Designing a nanobody against a bacterial nucleotidyltransferase domain

A phenylalanine on one of the target's helices sits amid a hydrophobic patch, with other aromatic rings beside it and acidic side chains nearby. The target is a bacterial polymerase beta nucleotidyltransferase domain-containing protein, possibly one domain of it, and the binder is a 126-residue nanobody. Every structure here is modelled, and every binding outcome is a prediction drawn from those models rather than a measurement.

Target sequence: MENKYINKLKEYILDFLENEEVKVFLFGSRAKGDNAPTSDVDIGLLPHKNGTFDRSKVSLLKEKIEDLNIPYKVEIVTFDETSNDFKKFAMKDIVIWKN

Starting nanobody: QVQLVESGGGLVQAGDSLRLSCAASGRTSSSYSMGWFRQALGKEREFVAVISLSRDIIYYTDSVKGRFTISRDNAKNTVYLQMNSLKPEDTAVYYCARSNLSSRYYIRLIIAYNYWGQGTQVTVSS

Folding the sequences together gives this model.
């Protein structure tokens, strides 16, 4: 059965970030397929190299997601703030939601 | 830039307690975790404990559960590791580390940490 909460989250995030030049992807256990049914939802954001991205939207997005009543912890990670080694490790097994 | 300075290591007897401190300075993100790793002679650096900024994520490696307690004082940007009932196998250099993540999936992995202290030696004699 497809997870309706993950789909709801995806639709909301893509609408919220529609006009931002940012890659949006699922990473972590759910992207690798080794998750439990109640595992956290790890969402990665990677701004385009020469694009515009309003970073104040990240904090607002986190607040708005709380209002969606998603029954899992949702973690939003801005990948340009992580080490290059972590980026390479974690991005091997992602599910792209928005390029 | 983040700088991490460990203190509180030393030589103790089996069964004794020690409290390690890690003072963080420099720019802080709003979402980060602080952890302790250790490296015994001839071994790879291994995860010991982690605590998130909001304290909603706390993990310990199995060999220290019930003996070690991680805590943080956010006003002082300081993380502590209370180590009780120390054993000779706890002998190691203890490193404080910081990650900009609060992801439960990755936070026990060394690769999630991008800021490291220089380490403090803990030696437990029998």
């Amino acid at each position: 059965m497809e997870n309706k909460y993950i789909n709801k989250l995806k639709e909301y995030i893509l609408d919220f970030l529609e006009n931002e030049e940012v890659k949006v992807f699922l990473f972590g256990s759910r992207a690798k397929g080794d998750n439990a049914p109640t595992s956290d939802v790890d969402i990665g954001l990677l701004p385009h190299k020469n694009g515009t991205f309003d970073r104040s939207k990240v904090s607002l997005l986190k607040e708005k997601i709380e209002d969606l009543n998603i029954p899992y912890k949702v973690e939003i990670v801005t990948f340009d703030e992580t080490s290059n080694d972590f980026k390479k490790f974690a991005m091997k097994d992602i599910v792209i939601w928005k390029n | 830039q983040v700088q991490l300075v460990e203190s509180g290591g030393g030589l103790v007897q089996a069964g004794d307690s020690l409290r390690l401190s890690c003072a963080a300075s420099g720019r802080t993100s709003s979402s980060y975790s602080m952890g302790w790793f250790r490296q015994a002679l001839g071994k790879e650096r291994e995860f010991v404990a982690v605590i998130s900024l909001s304290r909603d994520i706390i993990y310990y490696t199995d060999s220290v559960k019930g003996r070690f307690t991680i805590s943080r004082d956010n006003a002082k940007n300081t993380v502590y590791l209370q180590m009780n009932s120390l054993k000779p196998e706890d002998t190691a250099v203890y490193y404080c580390a910081r990650s900009n993540l609060s992801s439960r999936y990755y936070i026990r992995l060394i690769i999630a940490y991008n800021y490291w202290g220089q380490g403090t030696q803990v030696t437990v004699s029998s």

Numbering runs sequentially along each chain and follows no antibody scheme. The starting design, which is the first lead, meets the target mainly through CDR3. Its Leu101, Tyr106 and Ile111 gather around that helical phenylalanine, target Phe86.

The first candidate changes serine 30 to aspartate in CDR1, aspartate 56 to glycine in CDR2, and leucine 101 to phenylalanine and tyrosine 105 to arginine in CDR3. Together these edits weaken predicted affinity. In the current lead, Asp56 forms a salt bridge with target Lys73, Leu101 rests on target Val77 and Phe86, and Tyr105 lies against target Gly28, Ser29 and Lys32 while hydrogen bonding to Asp34. Glycine cannot keep the salt bridge, and arginine may be repelled by Lys32, but the candidate cannot be placed reliably and no single edit can be blamed.

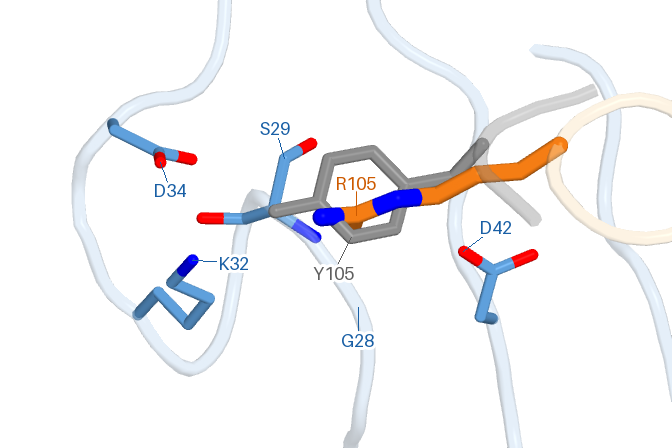
Tyrosine 105 to arginine, with the old side chain in gray, the new one in orange, and target Gly28, Ser29, Lys32, Asp34 and Asp42 in blue. These views use one predicted model apiece and draw its polar contacts as dashes; the discussion ignores those that don't recur across predictions.

The next candidate changes leucine 101 to valine, arginine 104 to glutamine, tyrosine 105 to tryptophan and isoleucine 111 to serine, all in CDR3. Its modelled hold on the target is far weaker, and its position is uncertain. Glutamine lacks the charge that pairs binder Arg104 with target Asp40, and tryptophan lacks the tyrosine hydroxyl. Valine and serine also offer less hydrophobic surface to target Phe86, so several losses may add up.

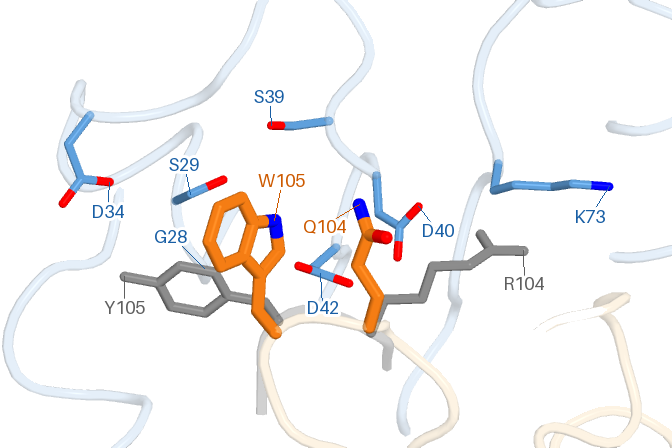
Tyrosine 105 to tryptophan and arginine 104 to glutamine, near target Asp34, Asp40 and Lys73.

Introduced into the current lead, serine 103 to leucine and isoleucine 111 to proline produce a predicted gain in binding. Binder position 103 trades a hydrogen bond to target Asp42 for contact with Phe27, Glu75, Val77 and Phe86. Proline keeps to target Phe89, where isoleucine also covered Asp85 and Phe86, and the backbone hydrogen bond from binder Ser102 to target Lys73 disappears. Burying leucine in the hydrophobic patch plausibly outweighs these losses, though neither edit is tested alone. Both are carried forward.

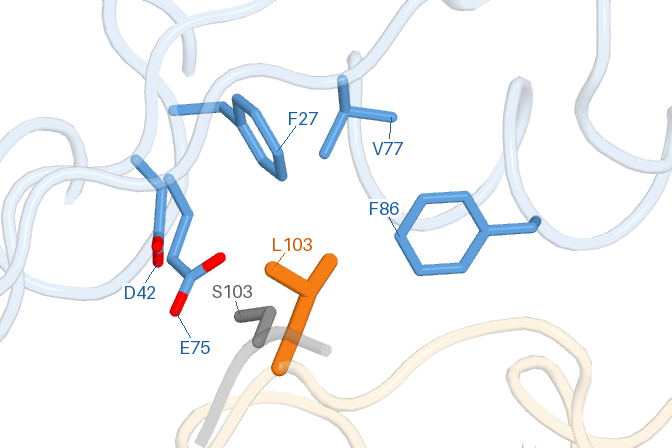
Serine 103 to leucine, among target Phe27, Asp42, Glu75, Val77 and Phe86.

Editing tyrosine 106 to lysine greatly weakens predicted affinity. In the current lead this CDR3 ring sits among target Phe27, Gly28, Phe86, Phe89 and Ala90, and the residue hydrogen bonds to the backbone of Gly28. The lysine variant yields no dependable complex, probably because a flexible, charged chain is a poor substitute for a ring in this aromatic pocket.

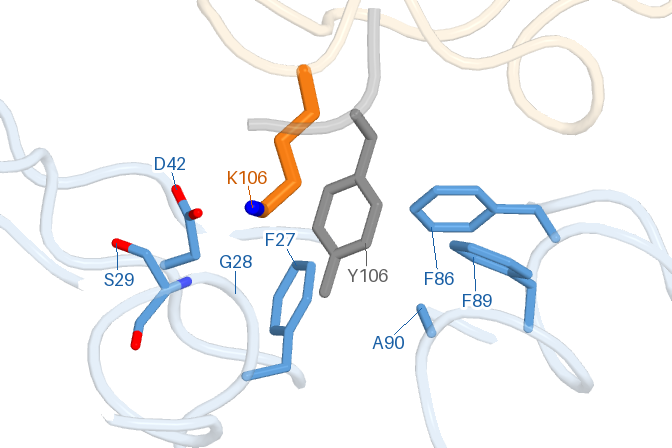
Tyrosine 106 to lysine, laid onto the earlier design's pose, with target Phe27, Gly28, Phe86, Phe89 and Ala90.

With leucine 103 to isoleucine and tyrosine 106 to leucine, the binder's computed hold is far weaker. Both original side chains touch target Phe27 and Phe86, while their replacements cannot be located with confidence. Hydrophobicity alone seems insufficient here: leucine lacks the flat ring and hydroxyl of tyrosine, and isoleucine branches closer to the backbone than the leucine it replaces.

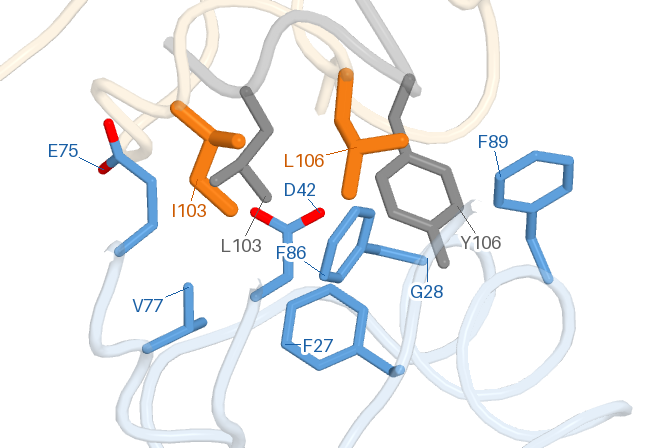
Tyrosine 106 to leucine and leucine 103 to isoleucine, with target Phe27, Val77, Phe86 and Phe89.

On its own, tyrosine 106 to phenylalanine produces a loss in predicted binding. The ring keeps the same neighbours in the pocket, but the hydrogen bond to the backbone of target Gly28 is gone. Since only the hydroxyl is removed, that bond appears to matter. The loss is milder than with lysine, which suggests that the ring contributes as well.

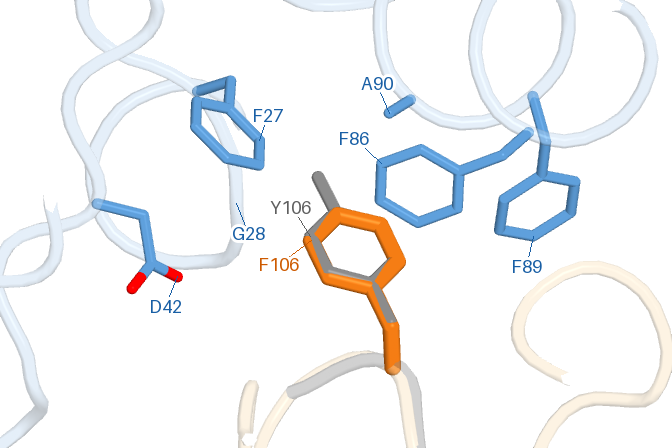
Tyrosine 106 to phenylalanine, with target Phe27, Gly28, Phe86, Phe89 and Ala90.

Another candidate combines serine 31 to threonine in CDR1, leucine 53 to tryptophan in CDR2, and serine 102 to leucine and leucine 103 to serine in CDR3. The set sharply lowers predicted affinity and leaves the binding arrangement unresolved. In the current lead, positions 31 and 53 make no lasting target contact, and Ser102 only grazes target Glu75. Withdrawing Leu103 from the hydrophobic patch is the most evident cost, although the other edits may contribute.

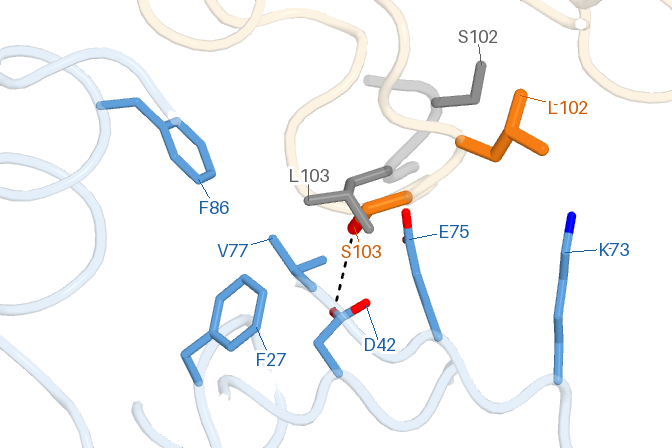
Leucine 103 to serine and serine 102 to leucine, with target Phe27, Lys73, Glu75, Val77 and Phe86.

In the variant with leucine 101 to phenylalanine, leucine 103 to serine, leucine 109 to serine and asparagine 114 to serine, the modelled hold is weaker. Binder Ser103 recovers the hydrogen bond to target Asp42 but gives up leucine's hydrophobic contacts. Binder Phe101 reaches target Val77 and Thr82 as well as Phe86, Ser109 stays against target Phe89, and Ser114 brushes target Ser83. Binder Asn100 also regains a hydrogen bond to the backbone of target Glu81. These additions may simply be worth less than a buried Leu103.

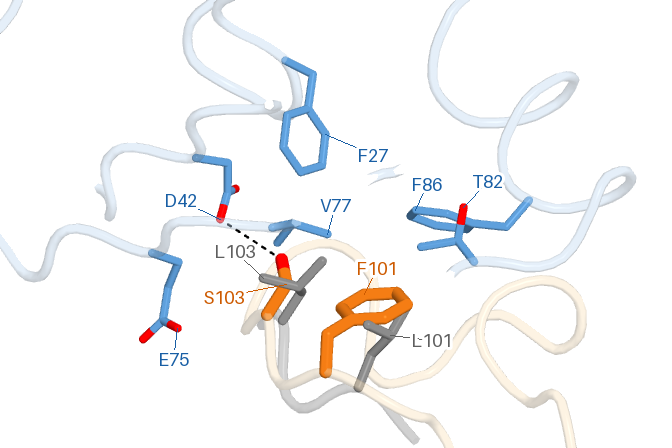
Leucine 103 to serine and leucine 101 to phenylalanine, with target Phe27, Asp42, Val77, Thr82 and Phe86.

Made together, serine 30 to glycine, serine 31 to threonine, serine 102 to leucine and leucine 109 to aspartate produce a gain in predicted binding. The two CDR1 positions still have no steady contact. Binder Leu102 lightly touches target Lys73 as well as Glu75, and Asp109 lies against target Phe89 as leucine did. Elsewhere, binder Ala112 comes onto target Phe86, while Asp56 loses its salt bridge to target Lys73. These contacts do not clearly explain the gain. All four edits pass into the current lead.

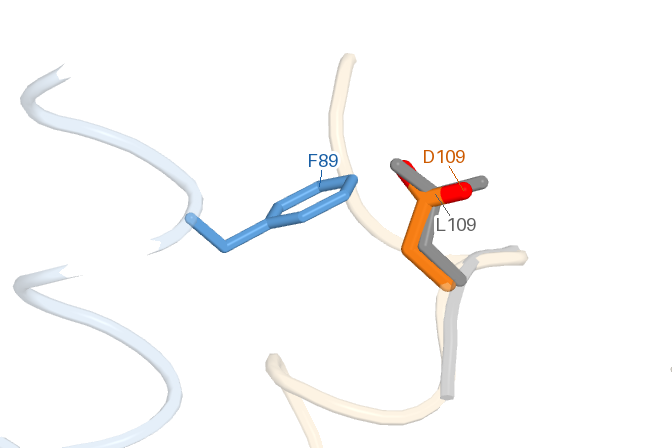
Leucine 109 to aspartate, beside target Phe89.

Pairing tyrosine 105 to tryptophan with proline 111 to histidine greatly reduces expected affinity, and no trustworthy placement emerges. The current lead's Tyr105 fits along target Gly28, Ser29, Lys32 and Asp34, and its Pro111 lies by target Asp85 and Phe89. The larger tryptophan may be unable to reproduce the hydrogen bond to Asp34, and removing proline may loosen the loop.

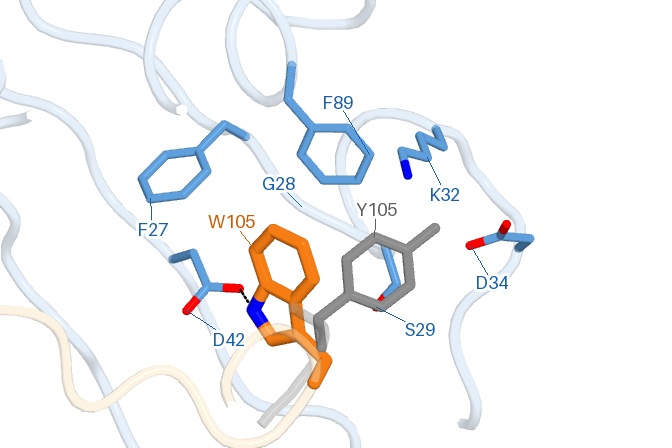
Tyrosine 105 to tryptophan, with target Gly28, Ser29, Lys32 and Asp34.

In the leucine 102 to lysine variant, the binder's predicted hold is stronger. Leucine only skimmed target Lys73 and Glu75, whereas lysine settles against Glu75. A positive charge probably suits this acidic neighbour, though no salt bridge is modelled. Binder Leu103 shifts its contact from target Glu75 to Asp42, and Pro111 loses touch with target Asp85. Lys102 is carried forward.

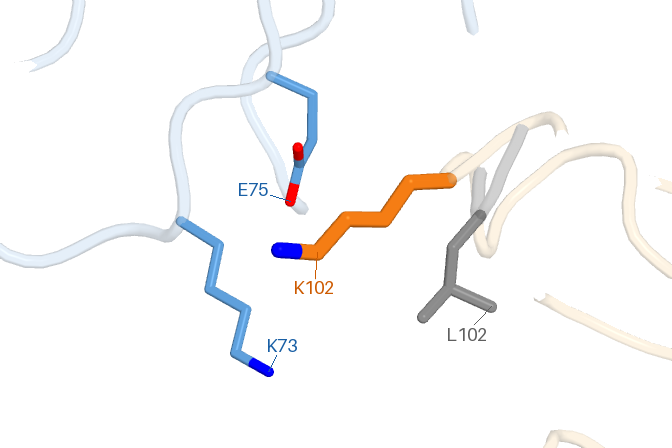
Leucine 102 to lysine, beside target Lys73 and Glu75.

Introduced into the current lead, arginine 104 to glycine produces a large loss in computed binding. The salt bridge to target Asp40 vanishes, and glycine makes no stable contact in its place. Its neighbours suffer too, as binder Lys102 leaves target Glu75 and Leu103 leaves target Phe27 and Asp42. Arginine may anchor this whole stretch of CDR3, or glycine's flexibility may unsettle it.

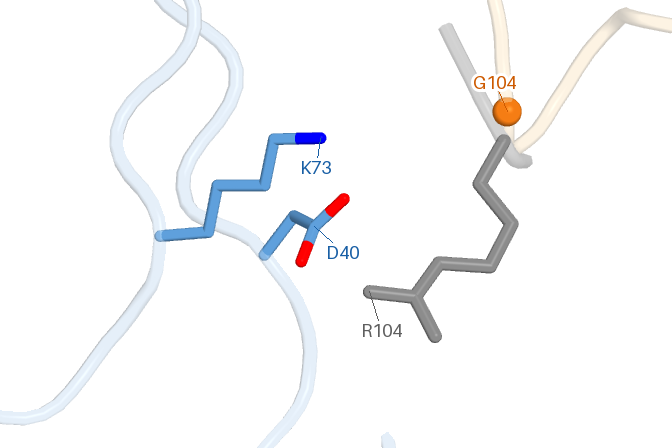
Arginine 104 to glycine, with target Asp40 and Lys73.

The next candidate changes lysine 102 to histidine, leucine 103 to lysine, arginine 104 to asparagine and tyrosine 105 to alanine. These edits severely weaken predicted affinity. With no reliable model of the new interface, the likely causes come from the old one: a charge enters the hydrophobic site by target Phe27 and Val77, target Asp40 loses its charged partner, and the ring that covered target Gly28 and Ser29 is removed.

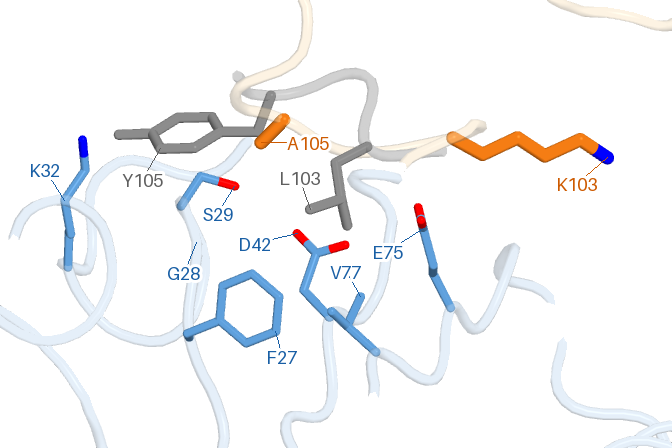
Leucine 103 to lysine and tyrosine 105 to alanine, with target Phe27, Gly28, Ser29, Lys32 and Val77.

With leucine 103 to tryptophan and tyrosine 105 to aspartate, the expected hold is much weaker, and the binder finds no well-defined position. Tryptophan may be too bulky for leucine's space among target Phe27, Asp42, Val77 and Phe86. Aspartate would put a negative charge near target Asp34, where tyrosine supplied a hydrogen bond. Either could account for the result.

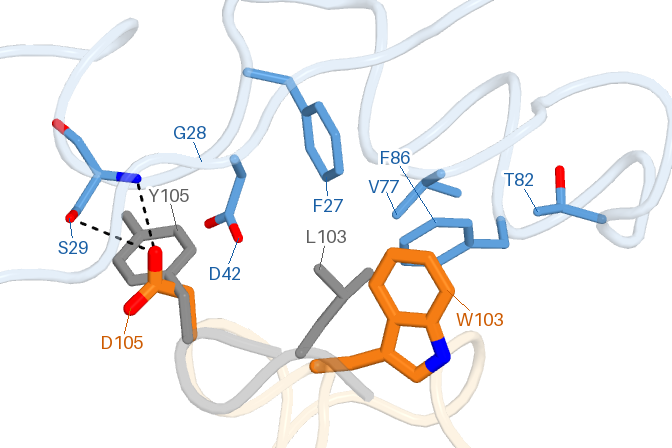
Leucine 103 to tryptophan and tyrosine 105 to aspartate, with target Phe27, Gly28, Ser29, Val77 and Phe86.

Changing aspartate 109 to lysine produces a loss in modelled binding. Both side chains lie against target Phe89, but with lysine the contact between binder Ala112 and target Phe86 is lost. That contact appeared in the candidate that introduced Asp109, so position 109 may influence how this end of the loop sits on the helix.

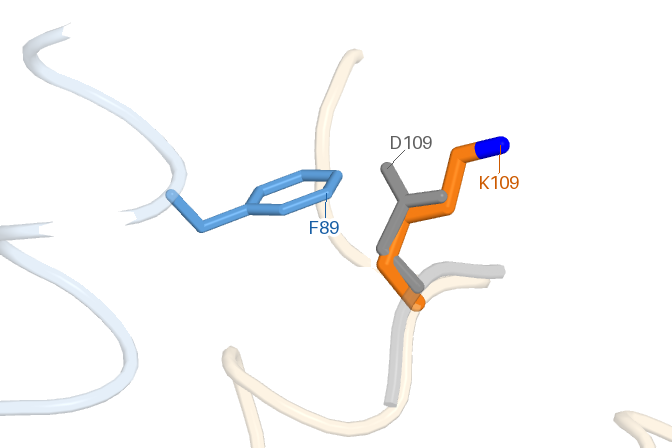
Aspartate 109 to lysine, beside target Phe89.

A further candidate combines leucine 101 to tryptophan, leucine 103 to phenylalanine, arginine 104 to tryptophan and alanine 112 to leucine. It cuts predicted affinity steeply. The current lead's Leu101, Leu103 and Ala112 all touch target Phe86, so enlarging them together probably crowds it, while tryptophan cannot keep the salt bridge to target Asp40. The new complex is too uncertain to confirm the crowding.

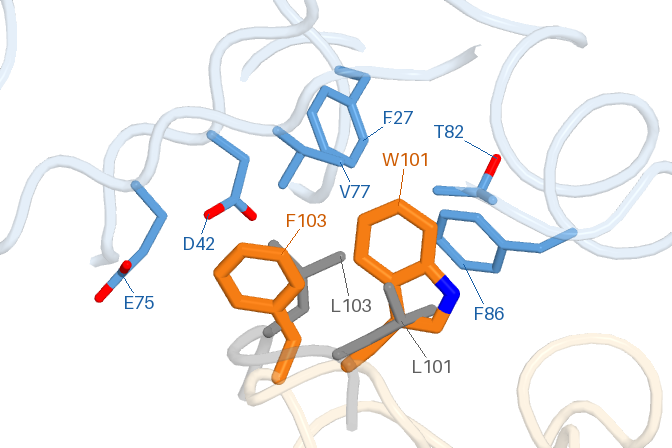
Leucine 103 to phenylalanine and leucine 101 to tryptophan, laid onto the earlier design's pose, with target Phe27, Val77, Thr82 and Phe86.

In the variant with lysine 102 to tyrosine, arginine 104 to lysine, tyrosine 105 to glutamine and aspartate 109 to tyrosine, the computed hold is far weaker. The replaced residues face target Glu75, Asp40, Asp34 and Phe89 respectively, and the new contacts cannot be assigned. Keeping a positive charge at binder position 104 is not enough in this combination, perhaps because the ring at 105 and the charge at 102 are both missing.

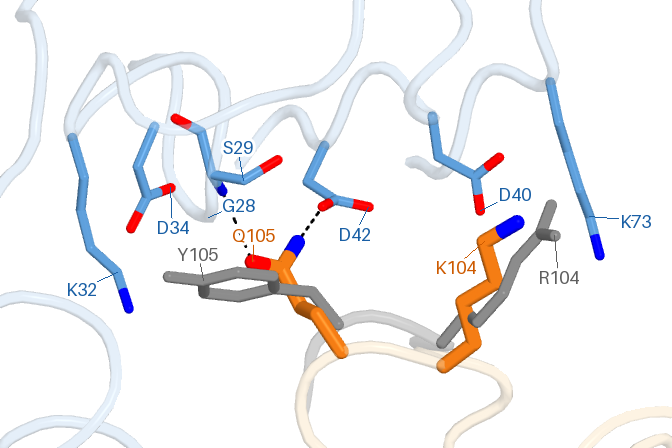
Tyrosine 105 to glutamine and arginine 104 to lysine, with target Lys32, Asp34, Asp40 and Lys73.

Placed in the current lead, tyrosine 106 to aspartate produces a large loss in predicted binding, with no convincing bound arrangement. Aspartate is probably too short to fill the space among target Phe27, Phe86 and Phe89, and its charge would be costly to bury. Nor can a carboxylate donate a hydrogen bond as the tyrosine hydroxyl can.

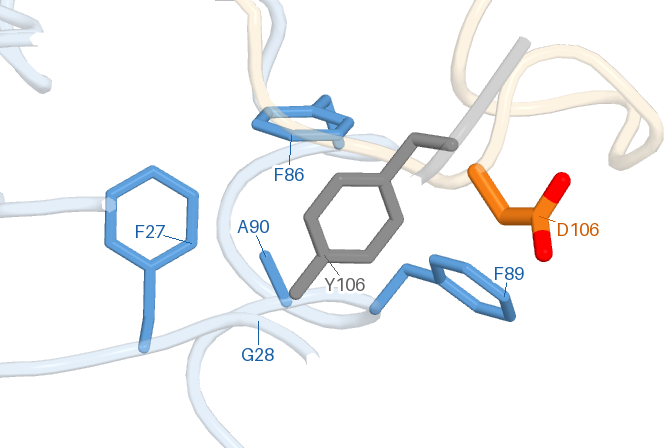
Tyrosine 106 to aspartate, laid onto the earlier design's pose, with target Phe27, Gly28, Phe86, Phe89 and Ala90.

The best design overall carries serine 30 to glycine, serine 31 to threonine, serine 102 to lysine, serine 103 to leucine, leucine 109 to aspartate and isoleucine 111 to proline. It is predicted to bind far better than the start, and its interface is modelled with confidence.

Final nanobody: QVQLVESGGGLVQAGDSLRLSCAASGRTSGTYSMGWFRQALGKEREFVAVISLSRDIIYYTDSVKGRFTISRDNAKNTVYLQMNSLKPEDTAVYYCARSNLKLRYYIRDIPAYNYWGQGTQVTVSS

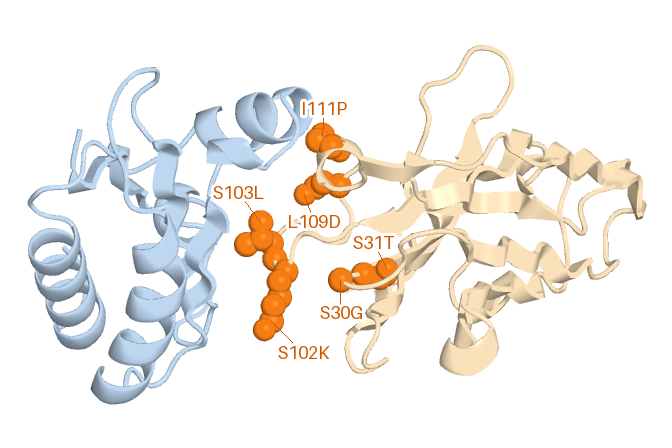
The whole final complex, with the target in pale blue, the binder in pale orange, and side chains that differ from the start as orange spheres.

The predictions favor a binder whose CDR3 fills the patch around target Phe27, Val77, Phe86 and Phe89 while offering partners to the nearby acids. Single edits give the clearest support for tyrosine at binder position 106, with its ring in the pocket and its hydroxyl at target Gly28, for arginine at 104 opposite target Asp40, and for lysine at 102 beside target Glu75. They also favor aspartate over lysine at 109. Combined edits point, less directly, to leucine at 103 and to tyrosine at 105, which hydrogen bonds to target Asp34. Binder Leu101, Pro111 and Ala112 complete the cover over the helix with small to medium nonpolar side chains.

The predictions disfavor charged residues at 106 and glycine at 104. Every combination that replaces Leu103 or Tyr105 also fares worse, including the one that enlarges several side chains around target Phe86 at once.